A helical minibinder against a Microcystis kinesin light chain

The surface covered by this binder was a largely helical face of a kinesin light chain from Microcystis, whose sequence here may represent just one domain of the protein. It had a hydrophobic middle, charged and polar side chains around the rim, and the C-terminal tail at one end. The structures and binding effects described here were all predicted by computation, not measured.

Target sequence: MYKRSLSLIEQLLQENHPDVATSLNNLAELYKYQGRYAEAEPLYVRAIAIYQERLGENHPHTQTVRQNFMILLSRLSDKEL

Starting binder, 74 residues: DSELSNAELQDKATSKALKLWAKIFKAEKESGKGSPKYKKARKRLSKFRKAFKAFLENPSDPDVRQALIDALEQ

Computed backbone of the complex, before any changes:
């Protein structure tokens, strides 16, 4: 009982919490605004992974970050590809 | 088939890119950023991203659409 409860609390404080995904998306948006696309890309991916697992693929937050990721990909230069 | 909408093809391509990134994260965790596994996974992503970006720029071009469809099957 205690071991399971502690593991759940640790997961909620780990990078799998939806608030972590929100922070990752916000940081990725900042990097994208600064033109730092290579740094933004993995942050979007991590955010999407968390949102899809916790909220589902069709959830509005998940769909929004998937769209942000796609926009980033459209802006990558040949060098960054 | 050839009747996939731009939105449907875009969604499939987004999902593929996410799967390729998952392989990169796994390779990084298991073998590190300098490893052959990591470099190979990055190369696969780079190749796929070129096809995907070309589609995003010219989604109605049938050769570009087919190249992305082919890349999705790899």
């Amino acid at each position: 009982m205690y071991k399971r409860s502690l593991s759940l609390i640790e997961q909620l404080l780990q990078e799998n919490h939806p608030d972590v995904a929100t922070s990752l998306n916000n940081l990725a948006e900042l990097y994208k605004y600064q033109g730092r696309y290579a740094e933004a890309e993995p942050l979007y991916v991590r955010a999407i992974a968390i949102y899809q697992e916790r909220l589902g693929e069709n959830h509005p937050h998940t769909q929004t970050v998937r769209q942000n990721f796609m926009i980033l990909l459209s802006r990558l230069s040949d060098k960054e590809l | 088939d050839s009747e996939l909408s731009n939105a449907e093809l875009q969604d499939k391509a987004t999902s593929k890119a996410l799967k390729l990134w998952a392989k990169i994260f796994k390779a990084e965790k298991e073998s590190g950023k300098g490893s052959p596994k990591y470099k190979k996974a990055r190369k696969r992503l780079s190749k796929f991203r070129k096809a995907f970006k070309a589609f995003l720029e010219n989604p109605s071009d049938p050769d570009v659409r087919q190249a992305l469809i082919d890349a999705l099957e790899q």

The binder laid two helices on this face. The first ran over target residues from Glu41 to Met70, while the second reached Leu73, Ser74 and the tail, out to Leu81. Each trial made one replacement in the reference, meaning the best design up to that point, which was initially the starting binder.

Trial 1 made the replacement Q10T in the first helix, where the binder's Gln10 rested against the target's Met70. The result was a predicted loss. Threonine only grazed the methionine, probably because its short, branched side chain lacked the reach of glutamine.

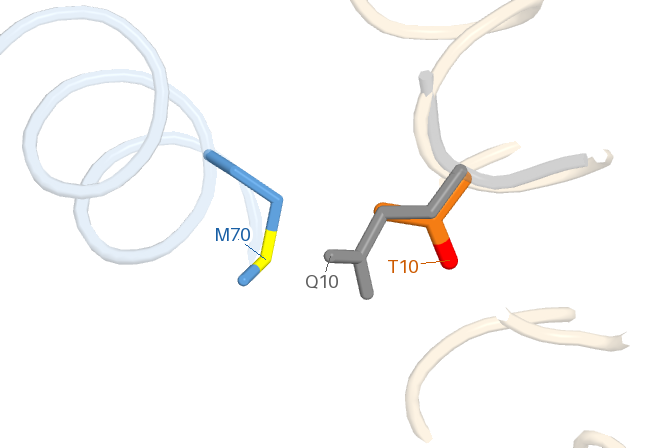
Q10T beside target Met70, with the old side chain in gray, the new one in orange and the target's residues in blue. Here and below, any dashes link polar atoms that lie close in one sampled model; only those that persist from model to model count as bonds in the text.

Trial 2, K53L, moved to the second helix. The binder's Lys53 lay against Ser74 and Leu81 of the target and hydrogen bonded to the backbone of Leu76. The predicted loss was large, and the variant could not be placed on the target with confidence. Leucine keeps a hydrocarbon surface but has no side-chain donor, so losing the bond to the target's backbone may have been part of the cost.

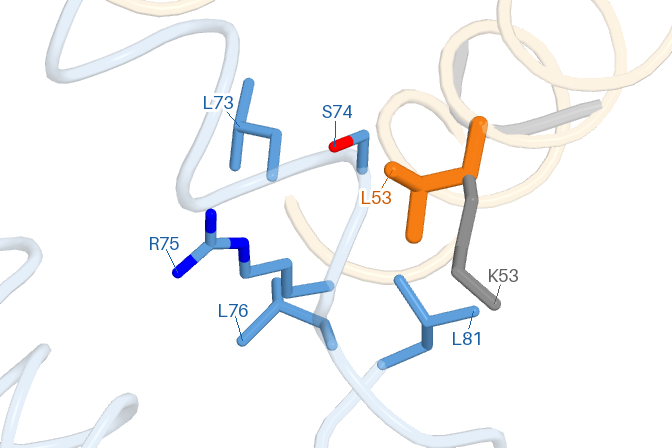
K53L laid onto the earlier design's pose, with target Leu73, Ser74, Arg75, Leu76 and Leu81.

In trial 3, K53Q put a neutral amide in place of the same lysine, between target Ser74, Leu76 and Leu81. This variant was predicted to bind more weakly. Glutamine hydrogen bonded to the backbone of both Leu73 and Leu76, but it lacked the lysine's packing, and the binder's Ser46 and Arg49 lost their hydrogen bonds to the tail. Arg49 also came away from target Leu81. A donor alone was apparently not enough, and the lysine seemed to help hold the tail where its neighbors could reach it.

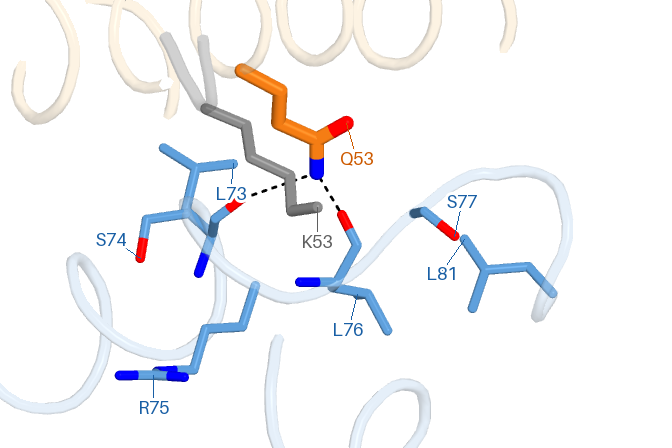
K53Q with target residues Leu73 through Ser77 and Leu81.

Trial 4 tested L18S. The binder's Leu18 sat in the first helix, against a hydrophobic cluster formed by the target's Val45, Ile48 and Phe69. A large predicted loss followed. Serine made only glancing contact with Val45, Ile48 and Ala49, and elsewhere the binder's Phe25 slipped off Val45. A small hydroxyl side chain presumably left the cluster poorly covered, with little to replace the burial that leucine had provided.

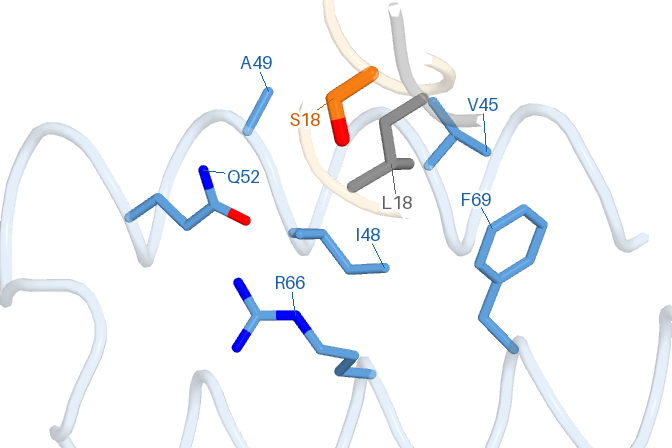
L18S among target Val45, Ile48, Ala49, Gln52, Arg66 and Phe69.

Trial 5, K53R, exchanged one positive side chain for another at the binder lysine that touched target Ser74 and Leu81 and bonded to the Leu76 backbone. The variant was predicted to bind much more weakly. Like glutamine, arginine bonded to the backbone of Leu73 and Leu76, and again the binder's Ser46 and Arg49 lost their hydrogen bonds to the tail. Binder Lys50 shifted from target Leu81 to Asp78. Charge was thus insufficient too, and the three replacements together suggested a need for lysine's particular combination of a slender stem and a compact charged tip.

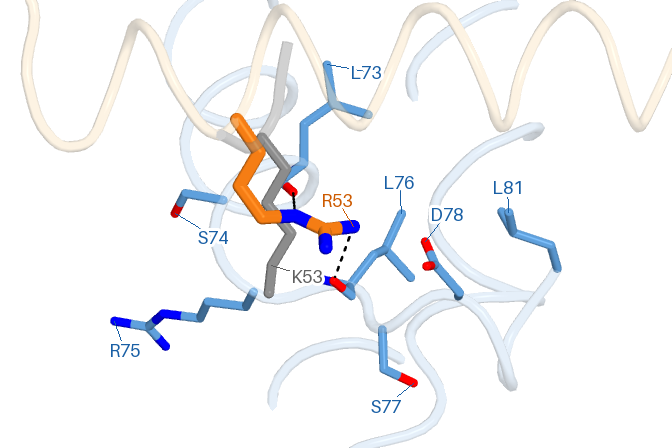
K53R with target residues Leu73 through Asp78 and Leu81.

The replacement in trial 6 was T14D, at a first-helix threonine that nestled against the target's Arg66 and Phe69. It brought a large predicted loss, with no reliable model of the complex. Although an acid might seem a natural partner for the arginine, it would also put a charge against the phenylalanine ring and remove threonine's methyl group. That poor match was a plausible cause.

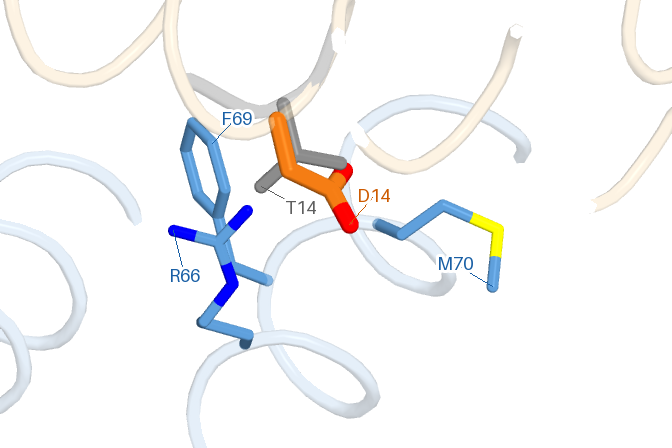
T14D laid onto the earlier design's pose, near target Arg66, Phe69 and Met70.

Trial 7 introduced F25D farther along the first helix, where the binder's Phe25 covered Pro42, Val45 and Arg46 of the target. Predicted binding weakened. The aspartate formed no lasting contact with the target, not even with Arg46. This patch seemed to offer mainly nonpolar surface, which a broad ring could cover and a short acid could not.

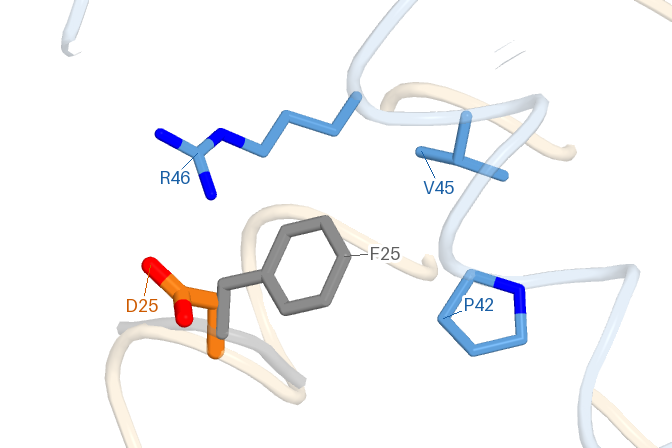
F25D next to target Pro42, Val45 and Arg46.

In trial 8 the replacement was W21Y. The binder's Trp21 donated a hydrogen bond to the target's Glu41 and lay across Glu41, Pro42 and Val45. The outcome was a large predicted loss. Tyrosine kept the hydrogen bond and the contacts with Glu41 and Val45, and touched Phe69 and Leu73 instead of Pro42. The binder's Arg42 even gained a salt bridge to Glu41. However, binder Thr14 left Phe69, Phe25 left Arg46, and Ser46 lost its bond to Leu81. These scattered changes suggested that the larger indole helped set the seating of both helices.

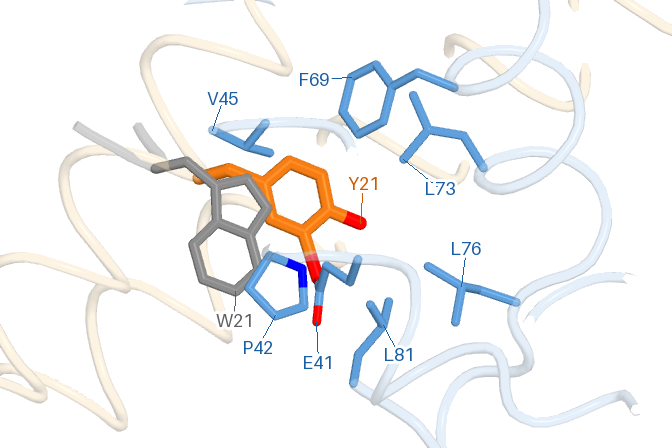
W21Y with target Glu41, Pro42, Val45, Phe69, Leu73, Leu76 and Leu81.

Trial 9, F25L, placed an aliphatic side chain where the binder's phenylalanine spanned target Pro42, Val45 and Arg46. Much weaker binding was predicted. Leucine merely brushed Val45 and Arg46, and binder Lys53 lost its contact with target Leu81. Hydrophobicity without the ring's reach and flat face appeared inadequate, though the contacts did not explain why leucine fared worse than aspartate.

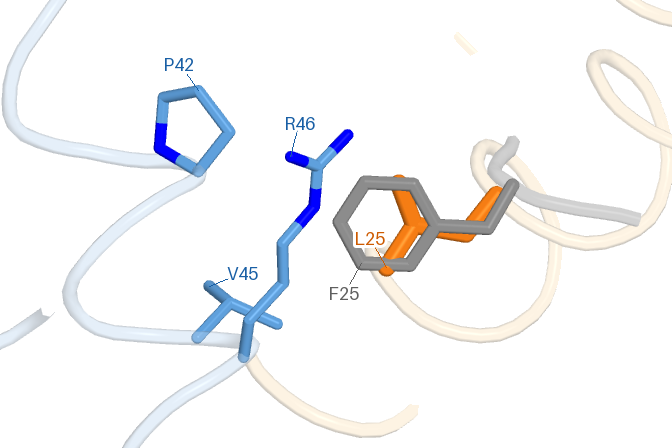
F25L next to target Pro42, Val45 and Arg46.

Trial 10 made the replacement D11A. The binder's Asp11 had a salt bridge and a backbone hydrogen bond with the target's Arg66, and also lay close to the like-charged Glu57. Predicted binding was essentially unchanged. Alanine had no steady partner on the target, while the binder's Lys53 and Leu56 picked up contact with Leu73. The attraction to Arg66 and the repulsion from Glu57 may have roughly canceled, making the aspartate cheap to remove. The starting binder remained the reference.

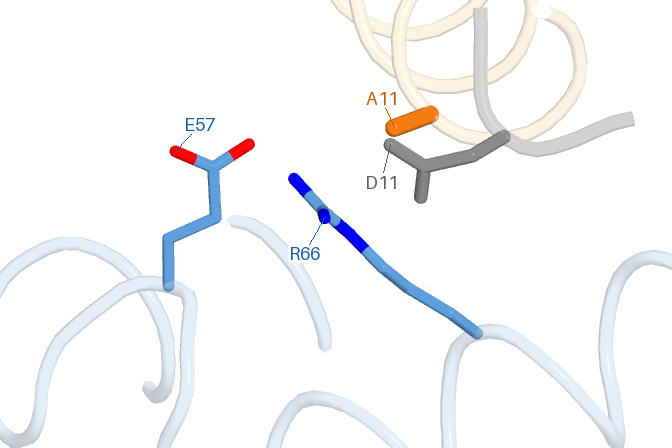
D11A with target Glu57 and Arg66.

Trial 11, F25Y, added a hydroxyl to the binder ring that rested on target Pro42, Val45 and Arg46. The predicted loss was large. In the model, tyrosine lay against the target's Leu8 and Ile9, away from the original patch. The hydroxyl may have been hard to accommodate there, although so small an addition did not readily explain the move.

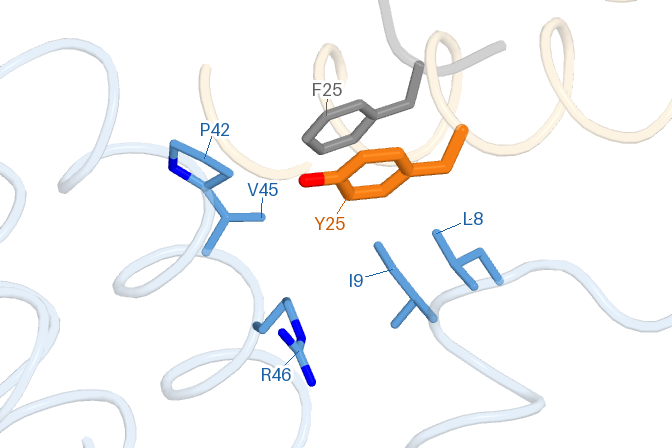
F25Y with target Leu8, Ile9, Pro42, Val45 and Arg46.

Trial 12 tested S15N, at a first-helix serine that hydrogen bonded to the target's Arg66. The variant was predicted to bind more tightly. Asparagine made a hydrogen bond to the same arginine, so the contacts alone did not account for the difference. Its longer amide may have reached that partner with better geometry. S15N was carried forward, and this design became the reference.

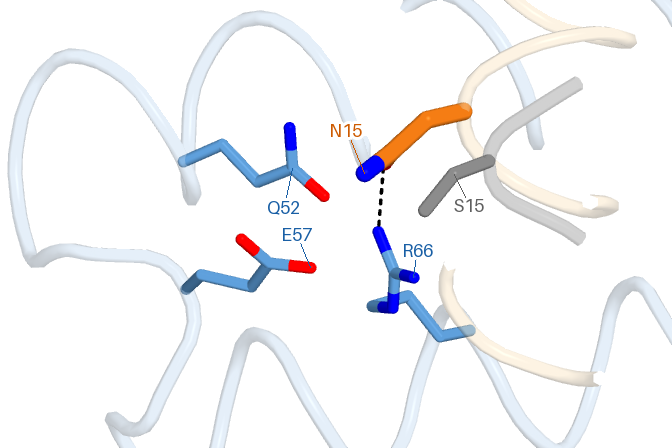
S15N with target Gln52, Glu57 and Arg66.

Trial 13 added D11L to that reference, removing the binder aspartate that paired with target Arg66 and sat near Glu57. The result was a predicted gain. Leucine settled against Glu57, the binder's Asn15 switched its hydrogen bond from Arg66 to Gln52, and binder Thr14 and Leu18 gained contact with target Ile48 and Ala49, respectively. Since alanine had also removed the charge without a predicted benefit, leucine's added packing was the likely difference. That comparison was imperfect, because alanine had been tried with serine at position 15. The design carrying both S15N and D11L became the reference.

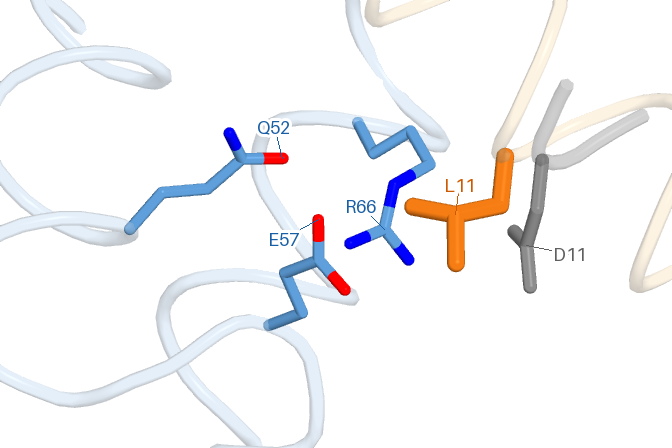
D11L with target Gln52, Glu57 and Arg66.

In trial 14, F25V replaced the binder's ring over target Pro42, Val45 and Arg46 with a small branched side chain. This gave a large predicted loss, and the binder's placement was uncertain. Valine was probably too short to span the patch, and it is also a relatively poor helix former. With aspartate, leucine and tyrosine, it pointed to a close fit for phenylalanine.

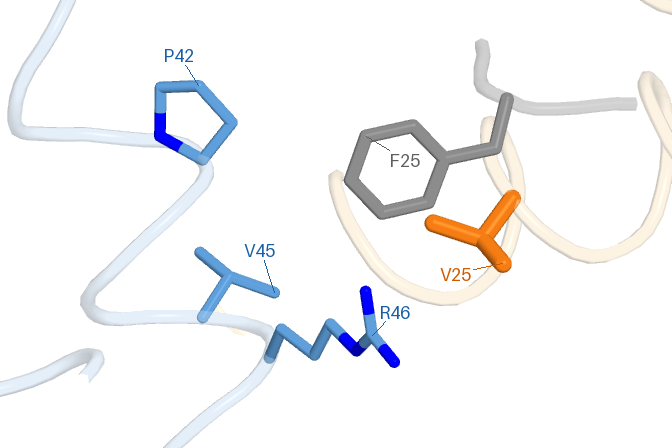
F25V next to target Pro42, Val45 and Arg46.

Trial 15 made the replacement N15F. In the current reference, the binder's Asn15 hydrogen bonded to the target's Gln52 and Glu57. Predicted binding fell sharply. Phenylalanine could make neither bond and scarcely reached Gln52. The recently gained contacts with target Ile48 and Ala49 disappeared, as did the bond from binder Lys53 to Leu76. This polar edge seemed to suit a compact hydrogen-bonding group, and a bulky ring may have disturbed the seating of the helix.

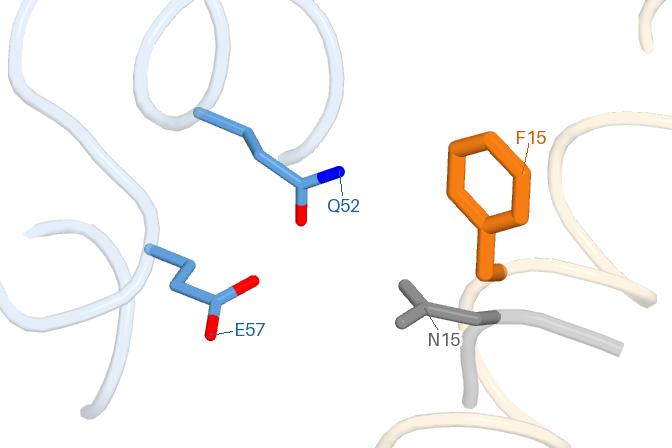
N15F with target Gln52 and Glu57.

Trial 16, L18W, enlarged the binder leucine that now sat against target Val45, Ile48 and Ala49. The variant was predicted to bind far more weakly and had no dependable docked arrangement. The indole was probably too large for the space. Taken with the serine result, this suggested a site that needed filling but had little room to spare.

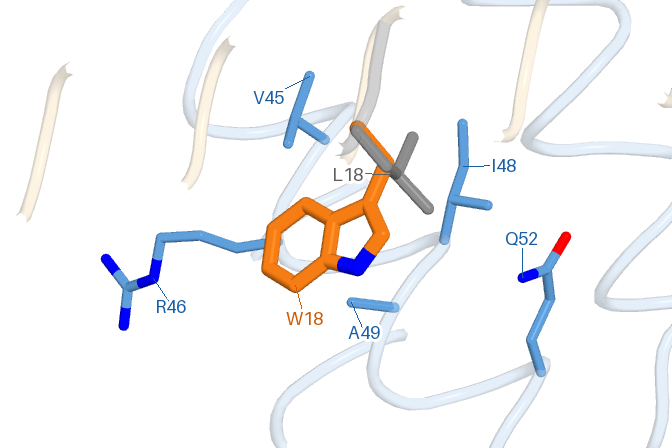
L18W laid onto the earlier design's pose, with target Val45, Arg46, Ile48, Ala49 and Gln52.

Trial 17 tested F52K in the second helix, where the binder's Phe52 lay on the target's Met70 and Leu73. The predicted loss was large, and the complex could not be modelled confidently. Lysine would have set a flexible, charged chain against two hydrophobic side chains, which probably cost packing and offered no partner for the charge.

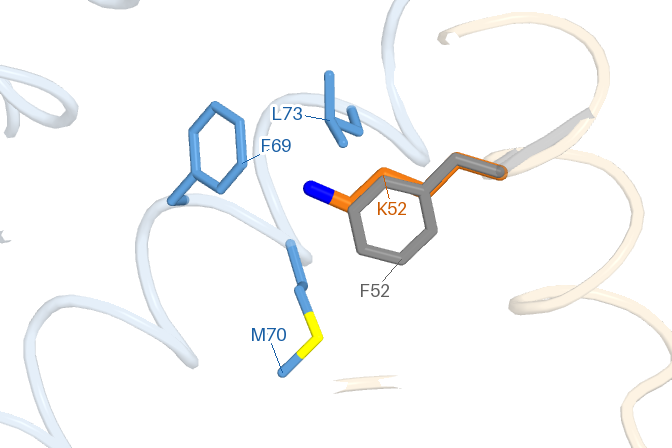
F52K laid onto the earlier design's pose, with target Phe69, Met70 and Leu73.

The best design overall was the reference from trial 13, carrying D11L and S15N. It was predicted to bind much more tightly than the starting binder, and its interface was modelled with confidence.

Final binder: DSELSNAELQLKATNKALKLWAKIFKAEKESGKGSPKYKKARKRLSKFRKAFKAFLENPSDPDVRQALIDALEQ

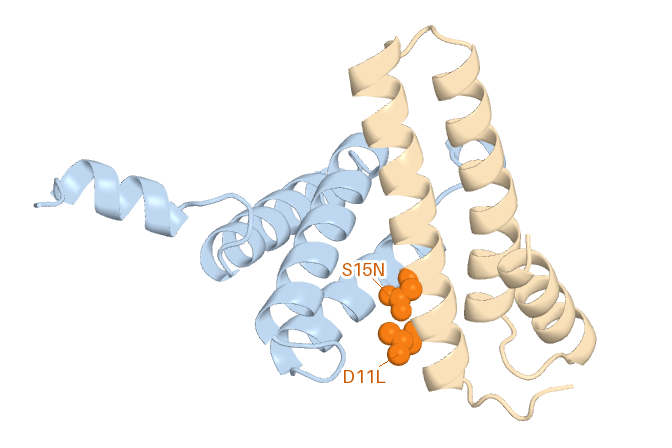
The whole final complex, with the target in pale blue, the binder in pale orange and the side chains that differ from the start as orange spheres.

For this target, the predictions favored closely fitted side chains along the binder's first helix: Thr14 against target Ile48, Arg66 and Phe69, Leu18 on Val45, Ile48 and Ala49, Trp21 bonded to Glu41, and Phe25 over Pro42, Val45 and Arg46. At the rim they favored a side chain with the reach of Gln10 beside target Met70, a nonpolar Leu11 against Glu57, and a small amide, Asn15, for Gln52 and Glu57. On the second helix they favored Phe52 over target Met70 and Leu73, and Lys53 bonded to the Leu76 backbone. Binder Ser46, Arg49 and Lys50 also held the tail in the models, though none was varied.

The predictions argued against charges at binder positions 14, 25 and 52, against a much smaller or larger side chain at 18, and against a bulky ring at 15. They also warned against assuming that a similar residue would do, since tyrosine for Trp21 or Phe25 and arginine for Lys53 each brought a large predicted loss.